Q: The target is thioredoxin from Oceanispirochaeta: MTDLKDMQEIQDLMSSDGFHLFYLSRPACGVCTAVKEKVLVLLEDFPHIDSYYVNLDLVPEAAGQFSIFTIPAILLYVNGSEYVREARYLSITDLEHQIRRPYELAFNPS

The starting binder is a nanobody, numbered sequentially along its chain: DVQLQESGGGLVQAGGSLRLSCAASGSFSSFFLMGWWRQAPGKEREFVARIMGGSQTFLADSVKGRFTISIDSAENTLALQMNRLKPEDTAVYYCFAINSSEYWGQGTQVTVSS

Here is the predicted structure of the unmutated complex.
Amino acid sequence: MTDLKDMQEIQDLMSSDGFHLFYLSRPACGVCTAVKEKVLVLLEDFPHIDSYYVNLDLVPEAAGQFSIFTIPAILLYVNGSEYVREARYLSITDLEHQIRRPYELAFNPS
Amino acid sequence: DVQLQESGGGLVQAGGSLRLSCAASGSFSSFFLMGWWRQAPGKEREFVARIMGGSQTFLADSVKGRFTISIDSAENTLALQMNRLKPEDTAVYYCFAINSSEYWGQGTQVTVSS
Repeated sequence: MTDLKDMQEIQDLMSSDGFHLFYLSRPACGVCTAVKEKVLVLLEDFPHIDSYYVNLDLVPEAAGQFSIFTIPAILLYVNGSEYVREARYLSITDLEHQIRRPYELAFNPS
Repeated sequence: DVQLQESGGGLVQAGGSLRLSCAASGSFSSFFLMGWWRQAPGKEREFVARIMGGSQTFLADSVKGRFTISIDSAENTLALQMNRLKPEDTAVYYCFAINSSEYWGQGTQVTVSS
């Protein structure tokens, strides 16, 4: 995951073409490290998804801009539109199902 | 509620061309992806082409160099230009479009005679 450090960079990426996954967390979040590791393993199956870590201690305005009320949170943006929003009770299986269909149609149609 | 409608199918001789169109009841700007699949008799649906973000195209190897996918934003239509048609291209062609939901047209028959 690429660390994002300012809101303008986040906004530029979320409006860009392609698949952009944002992982929003805080260093003090005890469960966030374990969830992040599971998301990294999942993303090994999706090499065309660019992923970003947003530390809400460093970019606090991102919580308000994305309406994030609980952490960890995951946003998937596809060509400037929000496709996936998951928070708190992240199911890696549900996340995979939400990502896989549009990803396969975009990059590996068969 | 989105409705997709294909048109432009028909009978054509090998080596000929057809242009398929797909109209939507809503704006195409709401979709991540639009494209075409086909189904020949006795076979599963096969991917043909898709367009993402209005310009990022991907075509199946079997149609590369012969088919072109495009969007006419003025007419709000998706098009598939099919050139140098072969009997193996005979199928029902389906338009599809995807946002948080997946939408399919009813299909249009393309028949390529030898």

How does it sit?

A: Every structure and outcome here is computed, not measured. The binder's L33, R50, M52 and I98 gather around the target's helical L105 and A106, while E102 pairs with target R101. On one flank, binder F32 covers target V78 and Y83, and Q56 hydrogen-bonds to target D17. Binder W37, F47 and F58 meet the target's tail at P109 and S110.

Q: The first round combines L33I and R50K. Binder L33 rests on target L105 and A106, and R50 hydrogen-bonds to the A106 backbone. Would the pair disrupt binding?

A: Yes, predicted binding suffers, and no reliable pose emerges. Isoleucine branches closer to the backbone, and lysine offers fewer hydrogen-bonding options than arginine. Either could be responsible.

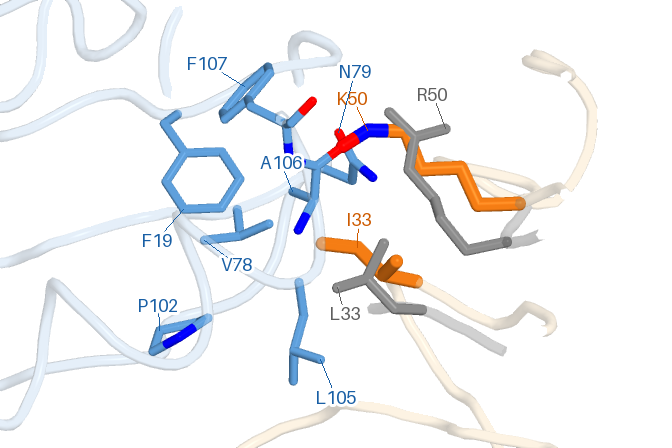
L33I and R50K near target L105 and A106, with old side chains gray, new ones orange and target residues blue. Each close-up shows one of several predicted models, with close polar atoms joined by dashes; only those that persist from model to model count as bonds in the text.

Q: Binder F32 lies against target V78 and Y83. Does F32Y compromise binding relative to the incumbent, still the starting design?

A: Yes, in the prediction, which leaves the binder's placement uncertain. The added hydroxyl may be poorly tolerated in this largely nonpolar patch.

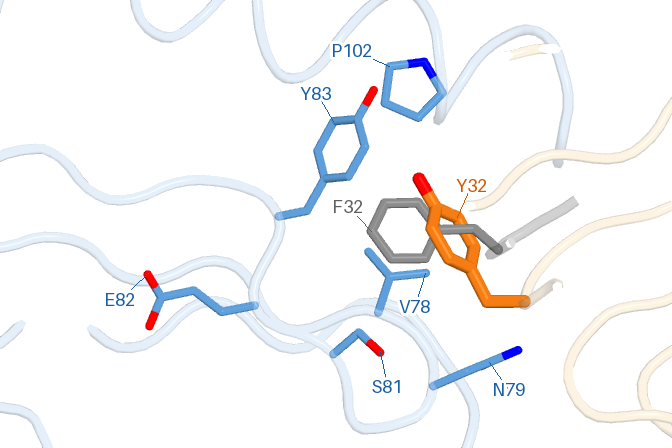
F32Y beside target V78, Y83 and P102.

Q: L33K replaces the leucine on target L105 and A106. Gain, loss or no change?

A: A predicted loss, without a dependable pose. Burying a charge against those nonpolar side chains is probably costly.

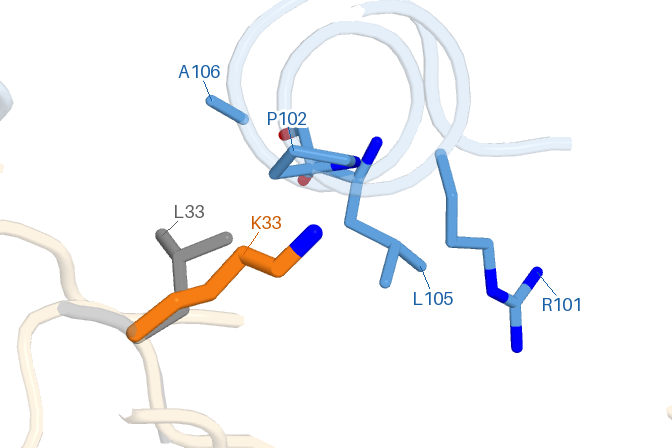
L33K, overlaid on the earlier pose, near target L105 and A106.

Q: Binder F58 leans on target P109. Say whether F58D hurts or helps.

A: It is expected to hurt, and the complex has no clear arrangement. A short, charged aspartate likely makes a poor cover for the proline ring.

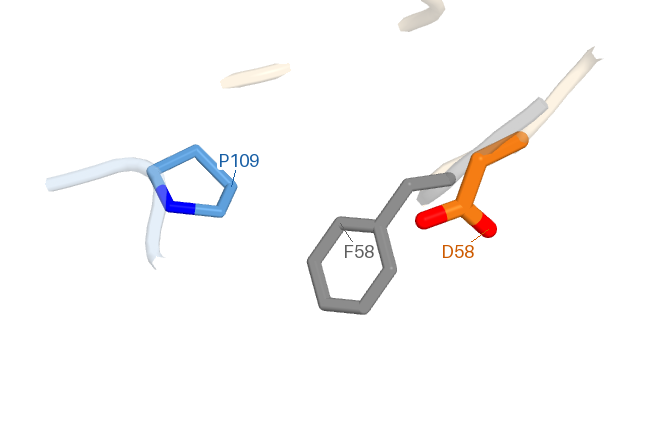
F58D next to target P109.

Q: In CDR3, I98 touches target L105. Does the I98L variant hold on as well?

A: Yes, and it is modelled to hold better, so it becomes the incumbent. L98 touches target P102 instead, while binder W37 loses contact with target S110. Moving the side chain's branch outward may improve the fit, though the contacts alone don't explain the gain.

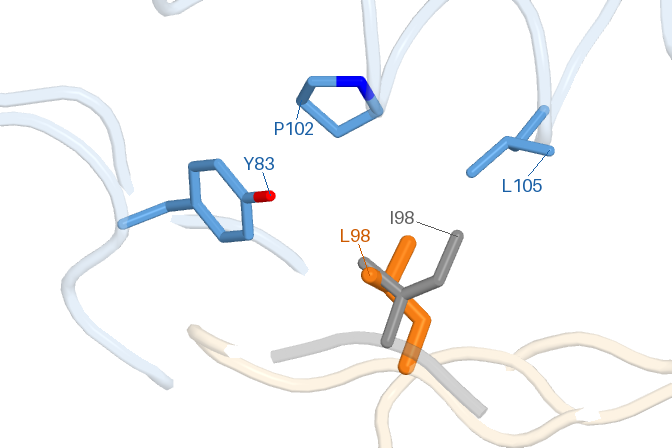
I98L among target Y83, P102 and L105.

Q: Would L33W with S100F disrupt binding? L33 sits on target L105 and A106, while binder S100 only grazes target Y83.

A: Yes, severely, by prediction, and no trustworthy pose remains. Tryptophan may be too bulky against the helix, but its effect can't be separated from that of S100F.

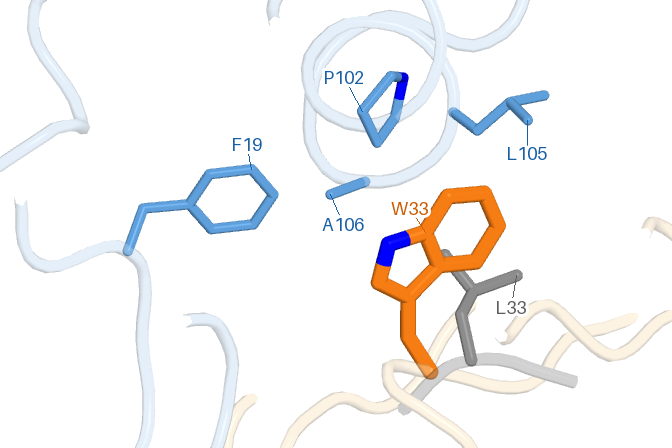
L33W near target P102, L105 and A106.

Q: Does L33Y alone, at that same contact with target L105 and A106, compromise binding?

A: Yes, the computed drop is large, and the binder finds no convincing position. Designs with isoleucine, lysine, tryptophan or tyrosine here all fall behind, suggesting that the site needs leucine's shape as well as its nonpolar character.

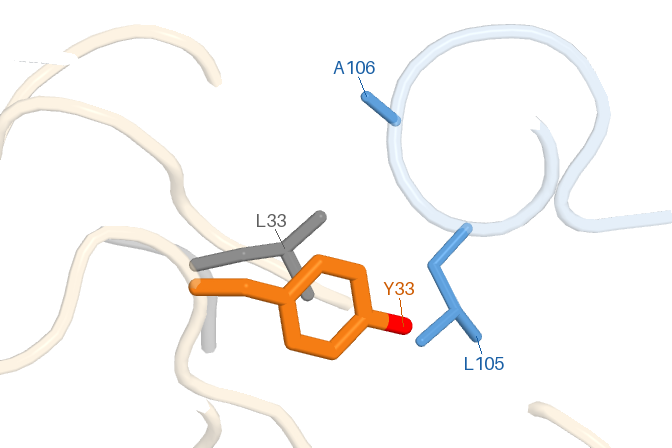
L33Y facing target L105 and A106.

Q: Next come L98W and N99D. Binder L98 contacts target P102, and N99 brushes target Y83. Gain, loss or no change?

A: A modelled loss. W98 spreads across target R101, P102 and L105, and binder W37 gains a hydrogen bond to the target's S110 backbone, but D99 has no lasting contact. The wider coverage doesn't explain the decline; the indole's bulk or the new charge might.

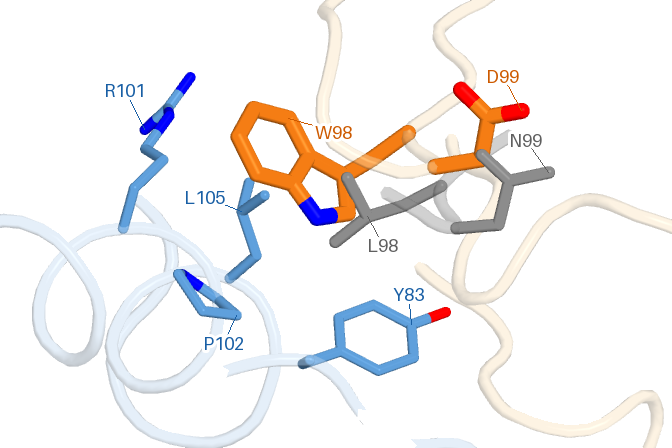
L98W and N99D near target Y83, R101, P102 and L105.

Q: Say whether F58L with L98Y hurts or helps. The old residues touch target P109 and P102, respectively.

A: The pair is predicted to help, and both substitutions enter the incumbent. L58 keeps the proline contact, and Y98 covers target R101, P102 and L105. Binder W37 hydrogen-bonds to the target's S110 backbone, while F47 leaves that residue. Tyrosine may fit the helix surface well, but neither substitution can claim the gain alone.

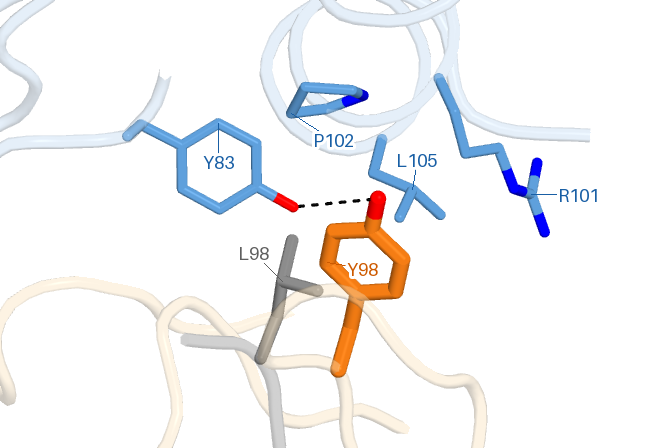
L98Y against target R101, P102 and L105.

Q: Binder R50 hydrogen-bonds to the backbone of target L105 and A106, and E102 forms a salt bridge with target R101. With R50F and E102L, does the binder hold on as well?

A: No, its predicted hold is far weaker, with no credible pose. Neither new side chain can make those polar interactions, so two likely anchors go at once.

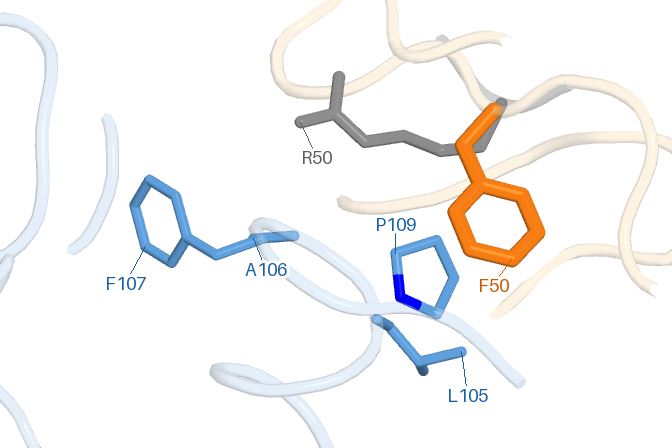
R50F, overlaid on the earlier pose, near target L105, A106 and F107.

Q: Would M52L with Y98Q disrupt binding? Binder M52 touches target A106, and Y98 spans target R101, P102 and L105.

A: Yes, binding is expected to weaken. L52 touches target A106 and F107, and Q98 hydrogen-bonds to target Y83 but gives up the helix. Binder F47 gains contacts with target S110, while W37 and R50 lose backbone hydrogen bonds to target S110 and L105. Losing the ring's coverage plausibly outweighs the additions, though M52L may contribute.

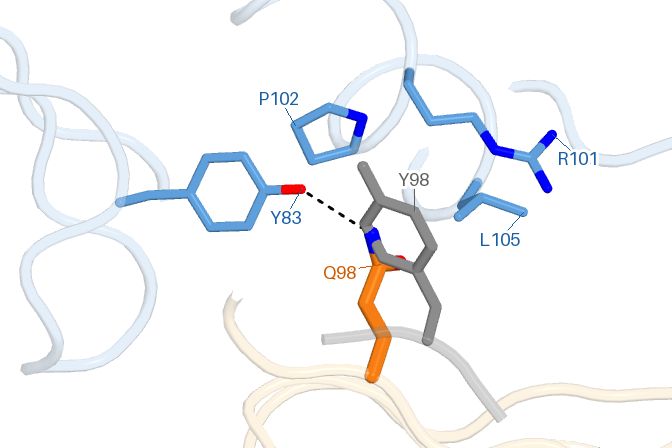
Y98Q among target Y83, R101, P102 and L105.

Q: Do Y98V and E102Y compromise binding? They replace the ring on the target helix and the acid paired with target R101.

A: Yes, heavily, in a prediction that yields no settled pose. Valine probably covers too little, and tyrosine cannot form the salt bridge.

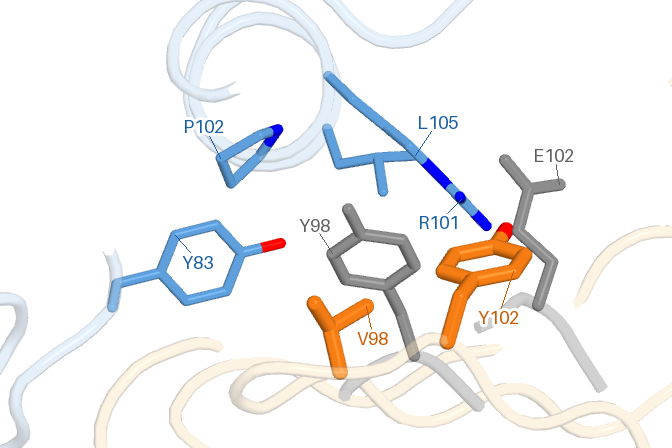
Y98V and E102Y near target R101, P102 and L105.

Q: Binder Q56 hydrogen-bonds to target D17, and Y98 lies along the helix. Gain, loss or no change from Q56E with Y98R?

A: A computed loss. E56 keeps no stable contact, and R98 touches target L105 and R101, bringing two positive charges together. Binder F32 leaves target F19, and the W37 and R50 bonds to target S110 and L105 disappear. Repulsion could act at both sites, since E56 shares the charge of target D17.

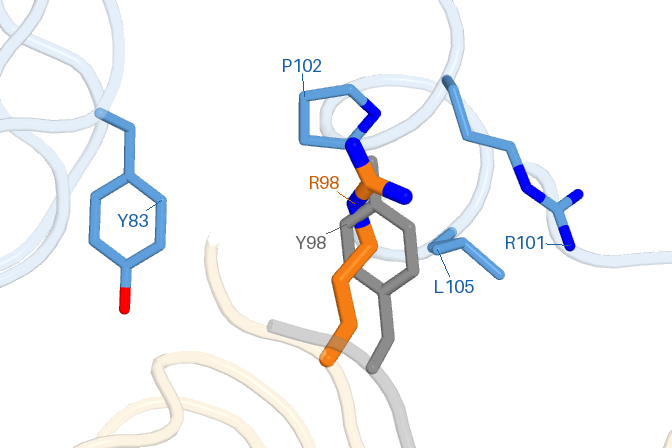
Y98R beside target R101 and L105.

Q: Say whether S100Y with E102D hurts or helps. Binder S100 has no regular partner, and E102 pairs with target R101.

A: It helps, according to the prediction, and this becomes the incumbent. Y100 lies against target Y83 and hydrogen-bonds to its backbone, while D102 preserves the salt bridge. The new hold on the strand is a plausible reason, though the shorter acid may also matter.

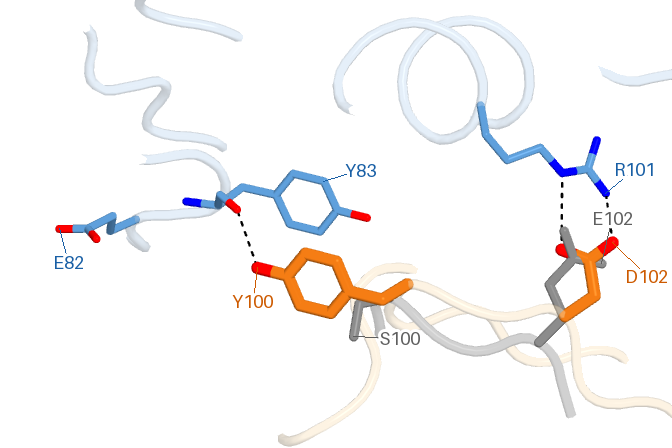
S100Y and E102D near target E82, Y83 and R101.

Q: Binder N99 skims target Y83, and D102 pairs with target R101. Does the variant with N99Q and D102E hold on as well?

A: No, it is modelled to hold less well. Q99 remains peripheral and E102 keeps the salt bridge, but binder Y100 loses its hydrogen bond to the target's Y83 backbone. The longer side chains may shift the loop.

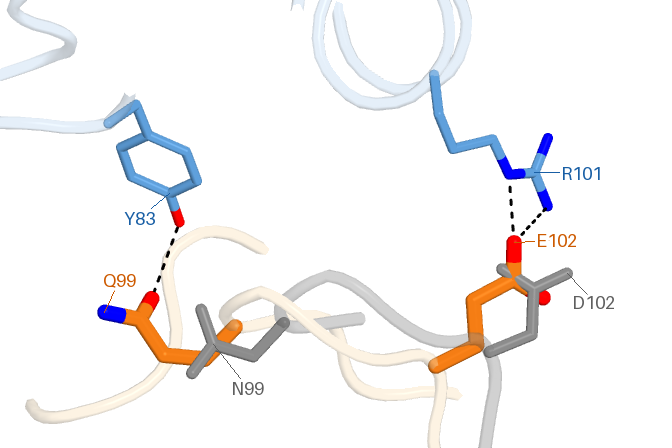
N99Q and D102E near target Y83 and R101.

Q: Binder L58 touches target P109, and Y98 now hydrogen-bonds to target Y83 as well as covering the helix. Would L58F with Y98F disrupt binding?

A: Yes, predicted binding falls. F58 still meets the proline, and binder W37 shifts its packing from target P109 to S110. F98 keeps the helix contacts but lacks the hydroxyl that bonds to target Y83. That hydroxyl may matter, although the reversal at position 58 prevents a clean comparison.

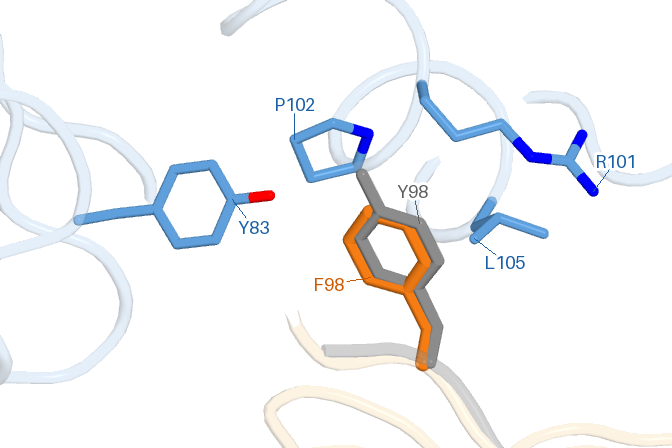
Y98F among target Y83, R101, P102 and L105.

Q: Binder F96 presses on target L105. Does F96V compromise binding?

A: Yes, the expected loss is large. V96 makes no consistent contact, and binder W37 comes off target P109. As the only substitution here, it suggests that the ring supplies reach and support that valine cannot.

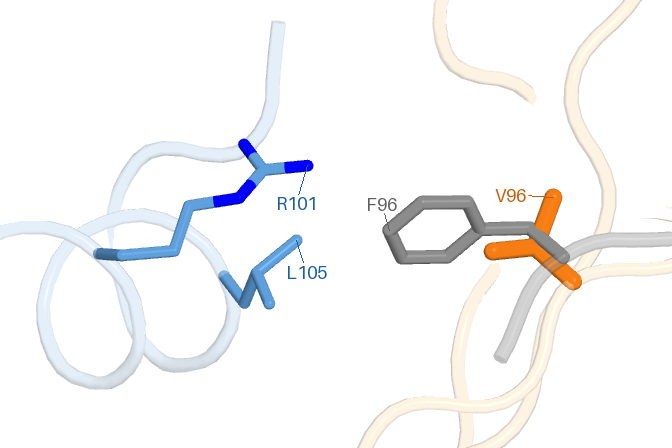
F96V near target R101 and L105.

Q: Binder M52 touches target A106, and Y98 links the helix to target Y83. Gain, loss or no change from M52V with Y98M?

A: A large predicted loss, with the pose unresolved. Valine shortens the reach at position 52, and methionine lacks both ring and hydroxyl at 98. Either or both could account for it.

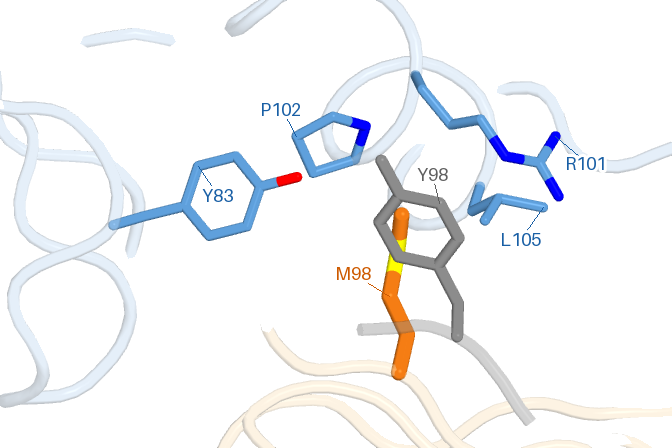
Y98M near target Y83, R101, P102 and L105.

Q: Which design comes out best overall?

A: The one carrying F58L, I98Y, S100Y and E102D: DVQLQESGGGLVQAGGSLRLSCAASGSFSSFFLMGWWRQAPGKEREFVARIMGGSQTLLADSVKGRFTISIDSAENTLALQMNRLKPEDTAVYYCFAYNYSDYWGQGTQVTVSS

Its predicted binding is far better than the starting design's, with moderate confidence in the modelled interface.

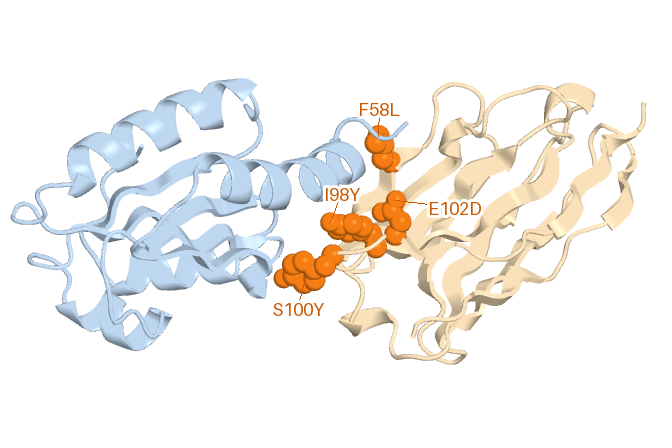
The whole final complex, with the target pale blue, the binder pale orange and the side chains that differ from the start as orange spheres.

Q: What does this target want from a binder?

A: The predictions favor close nonpolar packing around target L105, from leucine at binder position 33 and phenylalanine at 96. Tyrosine at 98 covers the helix and bonds to target Y83, which phenylalanine at 32 and tyrosine at 100 also flank. Binder M52 rests on target A106, while W37, F47 and L58 cover target P109.

Around that core, they favor arginine at binder position 50 for the helix backbone, glutamine at 56 for target D17 and N79, and an acid at 102 for target R101, though support for these comes from paired substitutions. They disfavor charge or an aromatic ring at 33, an added hydroxyl at 32, aspartate at 58 and a small side chain at 96. Designs that place like charges together or give up the salt bridge also fare worse.